# Recognition of a Rap1a immunity protein domain by a nanobody

A surface built from both helices and loops poses two chemical problems at once: nonpolar side chains have to be covered, while nearby charges and exposed backbone groups need either partners or access to water. The surface in this case belonged to a Rap1a immunity protein domain-containing protein from Alphaproteobacteria, possibly a single domain of it, and the binder was a 119-residue nanobody. Every structure and outcome described here was computed, and none was measured.

Target sequence: MMKFNKSLFCMVLTLSAQGLQAQDSEGMKLTSDGRFPMVEELCGLVIGDAFAKLTMLKRQNGSPMSEVMADALDADKTFGLSGTMREMVIDAYERPRFSTKEHRERAVADFANEWMLSCYKAQR

Starting nanobody: QVKLQESGGGLVQPGESLTLSCAVSVRISNIFQAGWYRQAPGKQREMVASILGNGATEYLDSVKGRFTVSRDNTKNTVKLQMNSLKPEDTAIYYCNAIHVPGPRFQNYWGQGTQVTVSS

The two are predicted to dock like this:
């Protein structure tokens, strides 16, 4: 069973938050003082690709909700996500679990896209 | 529902400072992102400053170095310190917050407070 990986999540956030000098050629990091960056990395990378994908993967793989929620609450506290992970886990467990690999993969992608879209819309 | 109430606007001379405050009706530690926007007459609303739950900030280029956004968890407020004010900073300033009360991000706005820097 897949679990939230603090080391992987920290690595993603750390890489995205590396200094301004390392980010000039990519544009998305120009305004950060080495911390987690702008809308594209927040909504696309962190919310969508890292957290929402992983949460629904765990749901589709049959992870106990208590395990996923415990990791999510820790991530909210550790990364200052202000309860976002808690709500994401609740949402994932309200959705169907599928039996085929294709449908599970589609559920993961759709879930990530829905959370990502919601994030982008709030930023406008 | 999050309610936001701005205060601290007014009329000032060029070079002076103002502090805007935004009272937030929920615990500010539960706010995913907060910030300040402004709208001058005849212009579109623009982001001035934002702050995330993890403390990361972003500023409009023309205010960088003069304005500072912060959160005060004890007073449950978001603040904008505005130094070295210029006539082009004249606008209505709006507090903004993004909250996740369910399975989606929700965007909330204050009523605005007028800042006028005399020319």
């Amino acid at each position: 069973m897949m679990k939230f990986n603090k080391s992987l999540f920290c690595m993603v956030l750390t890489l995205s938050a590396q200094g301004l000098q390392a980010q000039d050629s990519e544009g998305m990091k120009l305004t950060s003082d080495g911390r987690f960056p702008m809308v594209e990395e927040l909504c696309g990378l962190v919310i969508g690709d890292a957290f929402a994908k992983l949460t629904m993967l765990k749901r589709q793989n049959g992870s106990p909700m208590s395990e996923v929620m415990a990791d999510a609450l820790d991530a909210d506290k550790t990364f200052g996500l202000s309860g976002t992970m808690r709500e994401m886990v609740i949402d994932a467990y309200e959705r169907p679990r599928f039996s085929t690999k294709e449908h599970r993969e589609r559920a993961v992608a759709d879930f990530a896209n829905e959370w990502m879209l919601s994030c982008y819309k709030a930023q406008r | 529902q999050v309610k936001l109430q701005e205060s601290g606007g007014g009329l000032v001379q060029p070079g002076e400072s103002l502090t805007l405050s935004c009272a937030v009706s929920v615990r500010i530690s539960n706010i995913f992102q907060a910030g300040w926007y402004r709208q001058a007459p005849g212009k579109q609303r623009e982001m001035v400053a934002s702050i995330l739950g993890n403390g990361a900030t972003e500023y409009l280029d023309s205010v960088k170095g003069r304005f500072t956004v912060s959160r005060d968890n004890t007073k449950n407020t978001v603040k904008l310190q505005m130094n070295s004010l210029k006539p082009e900073d004249t606008a209505i300033y709006y507090c903004n917050a993004i909250h996740v009360p369910g399975p989606r991000f929700q965007n909330y706005w204050g009523q605005g407070t007028q800042v006028t820097v005399s020319s």

Numbering runs sequentially along each chain, without an antibody scheme. Target residues are marked as such, and all others belong to the nanobody.

At the outset, F32 of CDR1 lay against target L42, I47 and L81, and L52 of CDR2 against target F36 and L42. In CDR3, F105 sat among target I47, T84, W115, S118 and C119. Each design was compared with the parent sequence, meaning the highest-ranked one up to that point.

## 1. G102->R and F105->L

These CDR3 substitutions were predicted to diminish binding greatly. R102 formed a salt bridge with target E94, but L105 kept only target S118 and C119 of its former neighbours and lost its backbone hydrogen bond to target S118. The nanobody shifted, and the new ion pair apparently could not compensate.

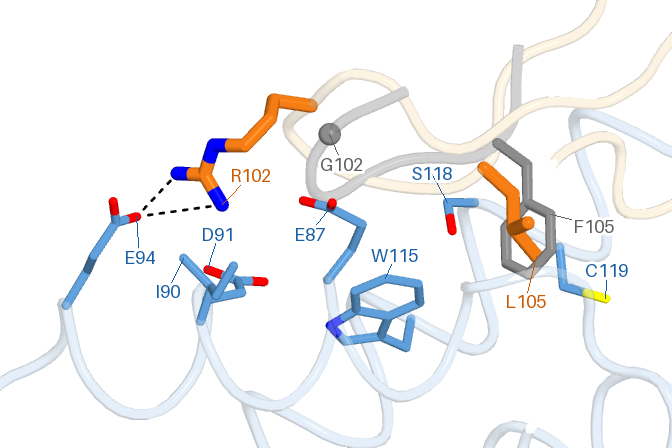
F105->L and G102->R near target E94, W115, S118 and C119, with old side chains gray, new ones orange and target residues blue. These views use one predicted model apiece and draw its polar contacts as dashes; the discussion ignores those that don't recur across predictions.

## 2. L52->I and G102->F

The design ranked far lower than the parent sequence. In CDR2, I52 held target F36 but lost target L42. Where glycine had only grazed the surface, F102 set a nonpolar ring against acidic target D91, plausibly a poor match. F32 also lost target I47.

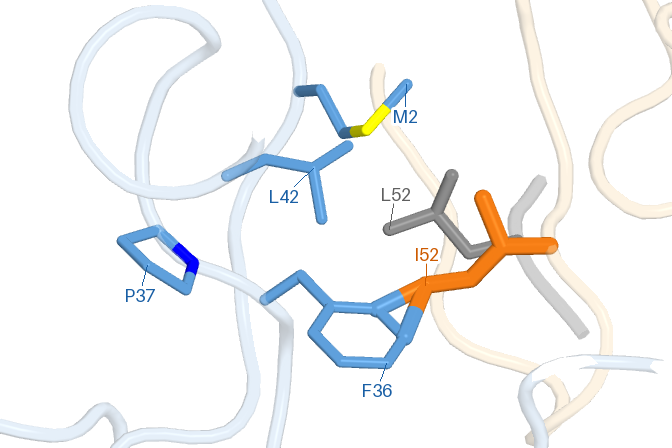
L52->I beside target F36, P37 and L42.

## 3. N30->F and F105->V

This pair was expected to hurt binding severely, and no reliable arrangement of the complex emerged. N30 in CDR1 had been marginal to the interface, so the likelier cause was that valine could not fill the space of the F105 ring.

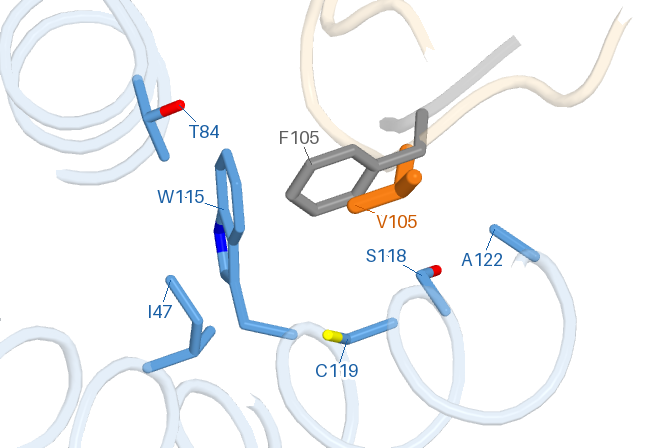
F105->V among target I47, T84, W115, S118 and C119.

## 4. G53->D and N107->A

Predicted binding was essentially unchanged. D53 in CDR2 gained a hydrogen bond to target S82, while A107 in CDR3 gave up the one asparagine had made to the backbone of target A122. Gains and losses may have cancelled, and the parent sequence stayed.

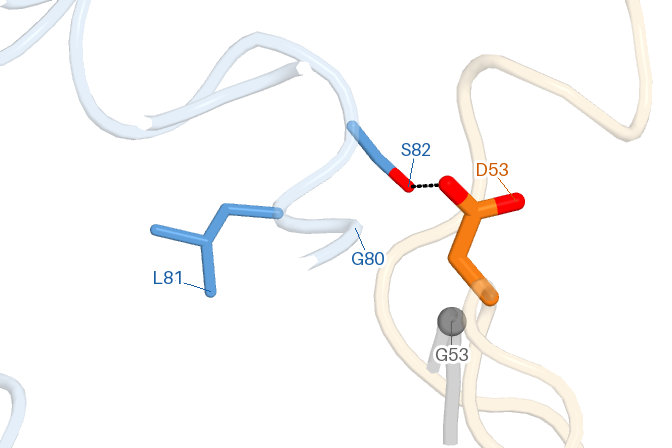
G53->D beside target G80, L81 and S82.

## 5. Q33->R, G55->S and R104->K

The three substitutions together ranked worse. R33 in CDR1 preserved the hydrogen bond to target Q123, position 55 in CDR2 remained off the interface, and K104 in CDR3 settled against target S118. L52 lost target L42, but the contacts offered little further explanation.

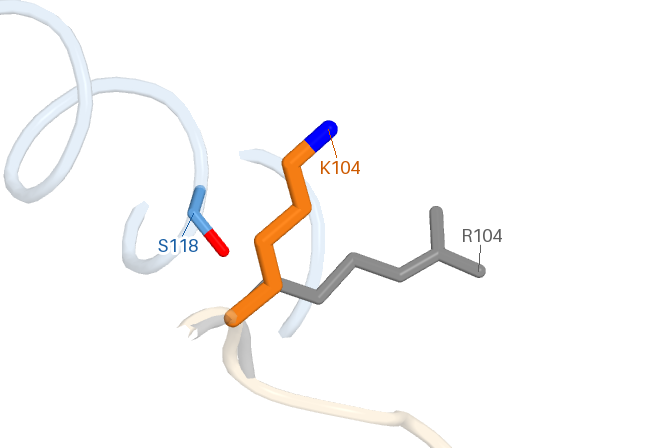
R104->K next to target S118.

## 6. G55->R and F105->H

Predicted binding was sharply reduced, and the nanobody could not be placed with confidence. Histidine is aromatic but smaller and more polar than phenylalanine, which probably suited the largely nonpolar surroundings of target I47 and W115 poorly. A contribution from R55 could not be excluded.

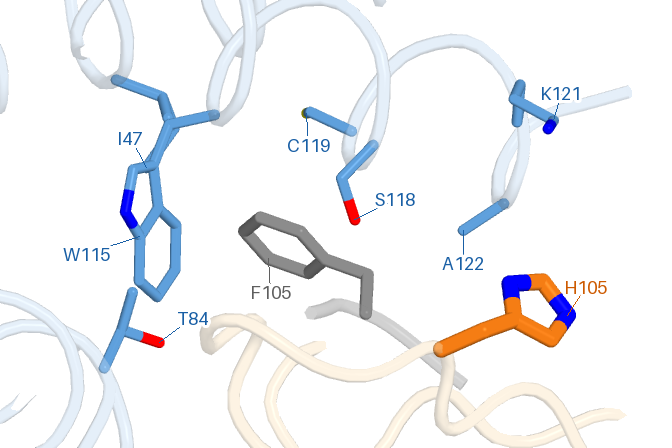
F105->H near target I47, W115 and C119, with the variant laid onto the earlier design's pose.

## 7. N30->S and N54->S

The two serines were predicted to boost binding, and this design became the parent sequence. S30 brushed target S82 as asparagine had, and S54 in CDR2 stayed loosely near target F79 and G80. E58 gained contact with target F36 while A56 left target R35. These small changes did not clearly account for the gain.

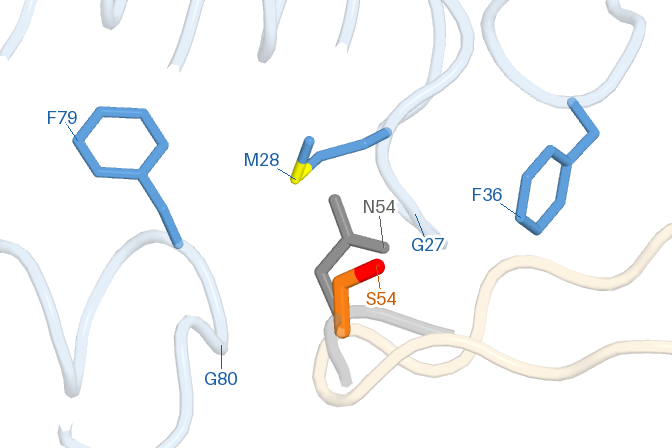
N54->S near target F36, F79 and G80.

## 8. Q33->S and T57->Y

This design ranked lower. The short S33 met target F36 but lost the hydrogen bond to target Q123. Y57 in CDR2 paired its backbone with target G34 and F36, and target R35 gained a salt bridge with E58 but also came close to the like-charged K64. The lost bond and that repulsion may have outweighed the additions.

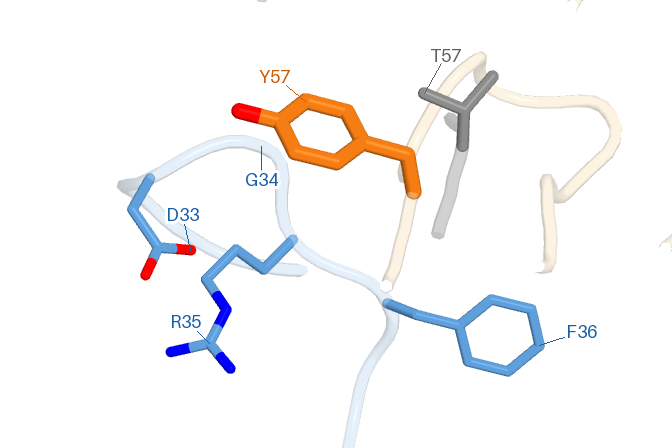
T57->Y alongside target G34, R35 and F36.

## 9. I98->A and P103->V

These CDR3 substitutions were expected to hurt considerably. A98 no longer reached target A122. In a different binding arrangement, V103 left target D91 for target I47, W115 and C119, the patch F105 had occupied in the parent sequence. Removing proline's backbone constraint may have let the loop settle less favorably.

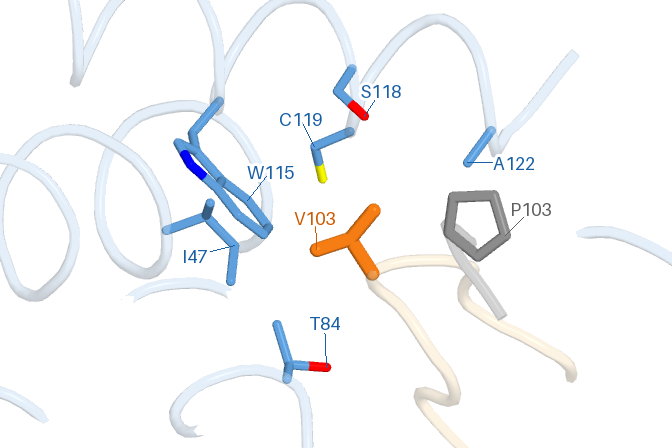
P103->V among target I47, W115 and C119, with the old binder laid onto the new pose.

## 10. S50->A and N107->R

The design ranked about level with the parent sequence, which was retained. A50 in CDR2 made firmer contact with target F36, and R107 reproduced the hydrogen bond to the backbone of target A122. The added length and charge brought no evident advantage.

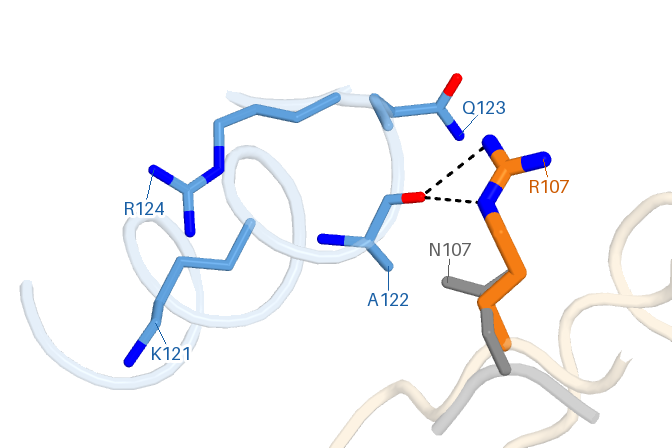
N107->R near target A122 and Q123.

## 11. I28->L, E58->A and N107->H

Predicted binding was improved, and all three substitutions were carried forward. L28 in CDR1 stayed clear of the target. Glutamate at 58 had touched target F36, whereas alanine nestled among target M28, F36 and P37, a nonpolar cluster likely to welcome a methyl group. H107 kept the hydrogen bond to target A122 and also rested against that residue.

The nanobody shifted, bringing framework M47 onto target L30 and both S54 and A56 to target L20, although S29 and F105 each lost a backbone hydrogen bond. No substitution could be credited alone.

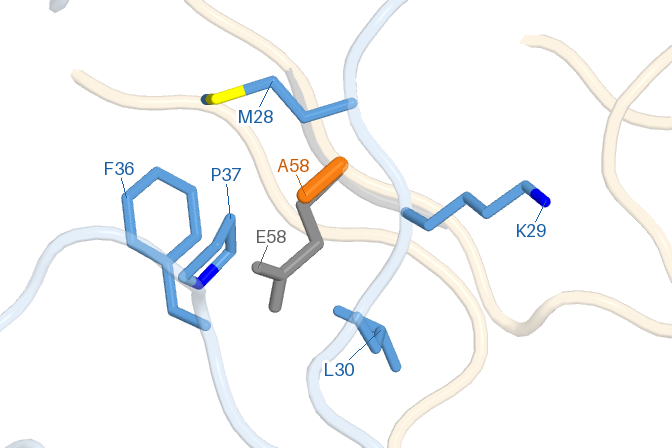
E58->A among target M28, F36 and P37, with the old binder laid onto the new pose.

## 12. H99->K and P101->T

This CDR3 pair ranked higher and became the new parent sequence. Position 99 had no lasting contact before or after, and T101 touched target E87 less than proline had. The benefit was probably indirect: the backbone of G102 now hydrogen-bonded to target E87, and P103 lay against target E114 and W115. R104 lost a salt bridge with target D91 but also escaped the like charge of target R95.

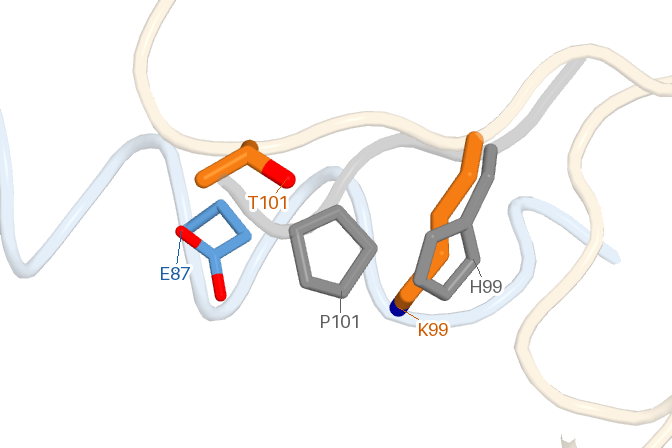
P101->T and H99->K, shown with target E87.

## 13. I98->F and G102->F

The two phenylalanines were predicted to diminish binding drastically, leaving no trustworthy model of the complex. I98 had only skimmed target A122 and Q123, while G102 had bonded through its backbone to target E87. Every design that replaced this glycine fared badly, suggesting a need for its small size or flexibility, though it was never changed alone.

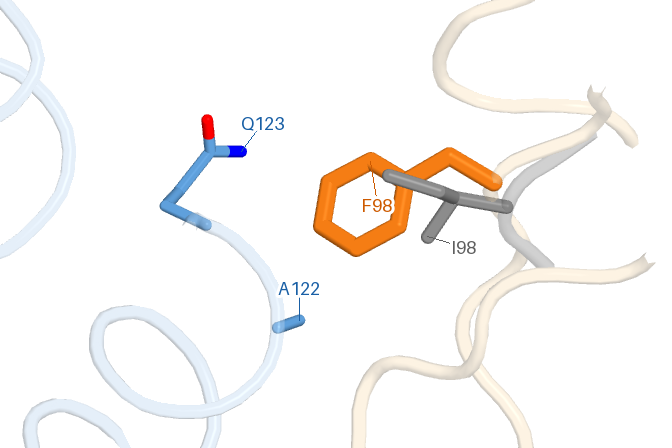
I98->F beside target A122 and Q123.

## 14. F32->L and P103->A

The design ranked much worse. L32 met target L81 instead of target L42. A103 touched target D91 and W115 but lacked proline's contact with target E114 and its backbone hydrogen bond to target S118. S54 also lost its backbone pairing with target G80, so all three loops appeared less well seated.

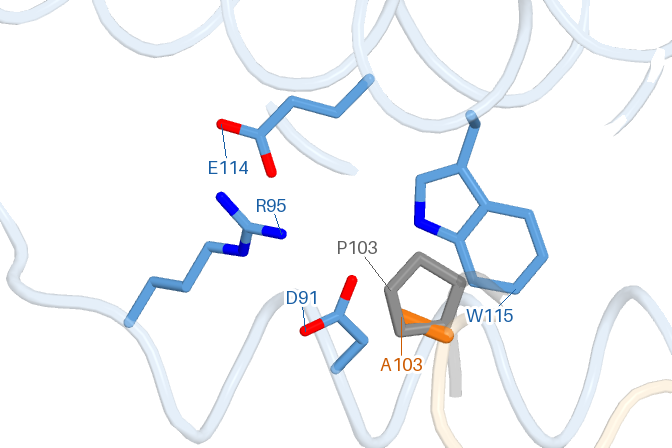
P103->A near target D91, E114 and W115.

## 15. F32->E and A56->V

Predicted binding was reduced. E32 hydrogen-bonded to target T84 and the backbone of target S82 but, like leucine, lost target L42. V56 gave up alanine's contacts with target L20 and Q21, perhaps for lack of room, and S54 lost its bond to target L20. The new polar bonds apparently did not repay these losses.

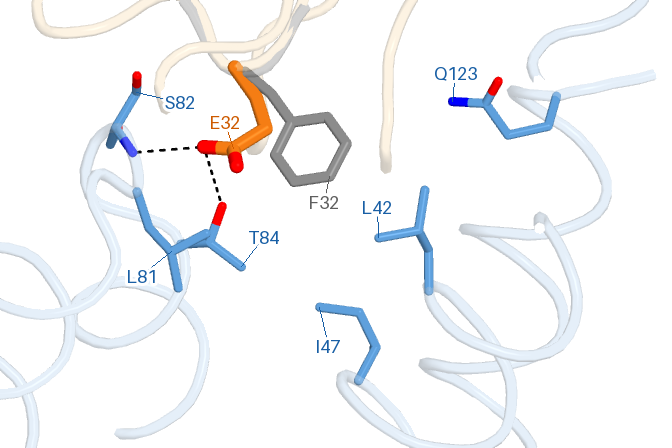
F32->E near target L42, L81, S82 and T84.

## 16. L52->V, S54->E and A58->Q

This set of CDR2 substitutions was expected to hurt binding. V52 traded target F36 for target L42, E54 lost serine's hydrogen bonds to target L20 and G80, and Q58 left the nonpolar cluster altogether. The nanobody moved, and T57 lost its backbone pairing with target M28. Larger residues at 54 and 58 may have prevented a close approach.

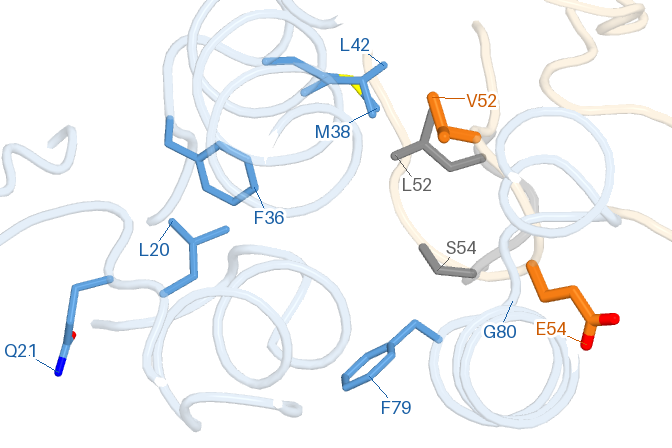
S54->E and L52->V near target L20, F36, L42 and G80.

## 17. A58->R and Y59->I

The design ranked neither clearly higher nor lower and was not adopted. R58 kept target F36, lost target M28 and P37, and hydrogen-bonded to target Q123. I59 in CDR2 lost tyrosine's backbone pairing with target M28 and L30. The nanobody shifted away from target L20, yet the ranking held, suggesting that these loop contacts were replaceable.

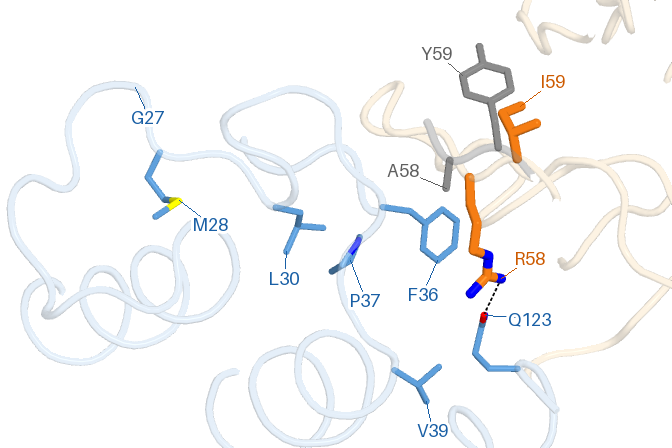
A58->R and Y59->I near target M28, L30, F36 and Q123.

## 18. L28->I and Q106->R

Predicted binding was effectively unchanged, and the parent sequence stood. Neither position 28 in CDR1 nor 106 in CDR3 engaged the target before or after. Since this restored the original isoleucine, L28 had probably contributed little to design 11.

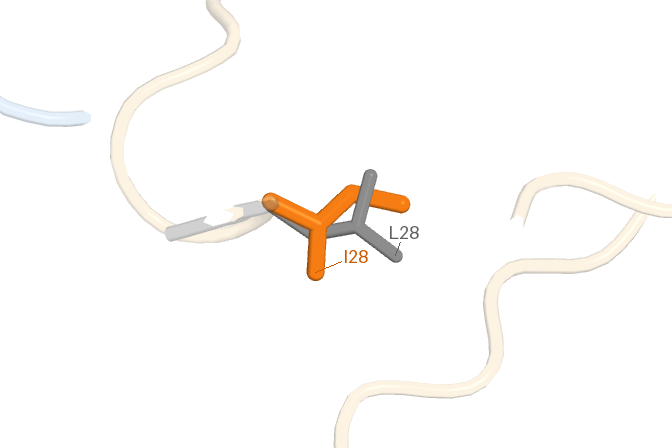
L28->I, with no target residue close enough to be drawn.

## What the predictions favor

Design 12 was the best overall, ranking far above the start with a confidently predicted interface. It carried I28->L, N30->S, N54->S, E58->A, H99->K, P101->T and N107->H.

Final nanobody: QVKLQESGGGLVQPGESLTLSCAVSVRLSSIFQAGWYRQAPGKQREMVASILGSGATAYLDSVKGRFTVSRDNTKNTVKLQMNSLKPEDTAIYYCNAIKVTGPRFQHYWGQGTQVTVSS

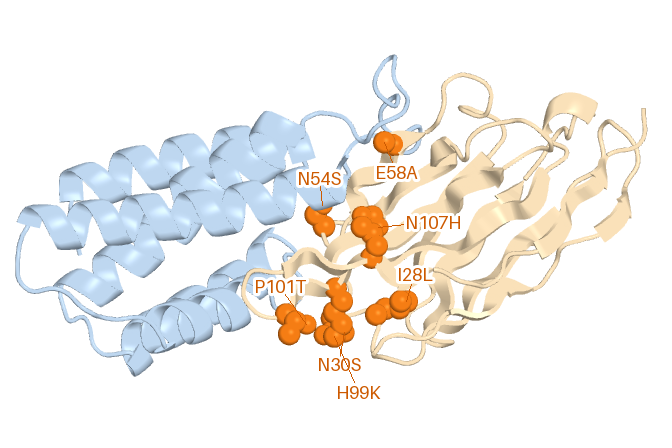
The whole final complex, with the target pale blue, the binder pale orange and side chains that differ from the start as orange spheres.

Because substitutions always came in groups, preferences at single positions remained inferences. The predictions favored a large nonpolar ring at 105, covering target I47, W115, S118, C119 and A122, with G102 and P103 holding the loop backbone against target E87 and S118. They also favored F32 on target L42, Q33 bonded to target Q123, and L52 on target F36.

Small side chains at 54, 56 and 58 accompanied a close fit to the target's L20 to P37 stretch, where T57 and Y59 paired backbone to backbone and framework M47, L60 and K64 extended the interface. Arginine at 58 was nevertheless tolerated alongside I59. Position 107 accepted varied residues, with histidine providing both a hydrogen bond and close contact at target A122.

The predictions argued against smaller or more polar residues at 105, bulk at 102, replacing P103, F32 or I98, and beta-branched residues at 52. They gave no support to trading a well-fitted nonpolar contact for an extra salt bridge.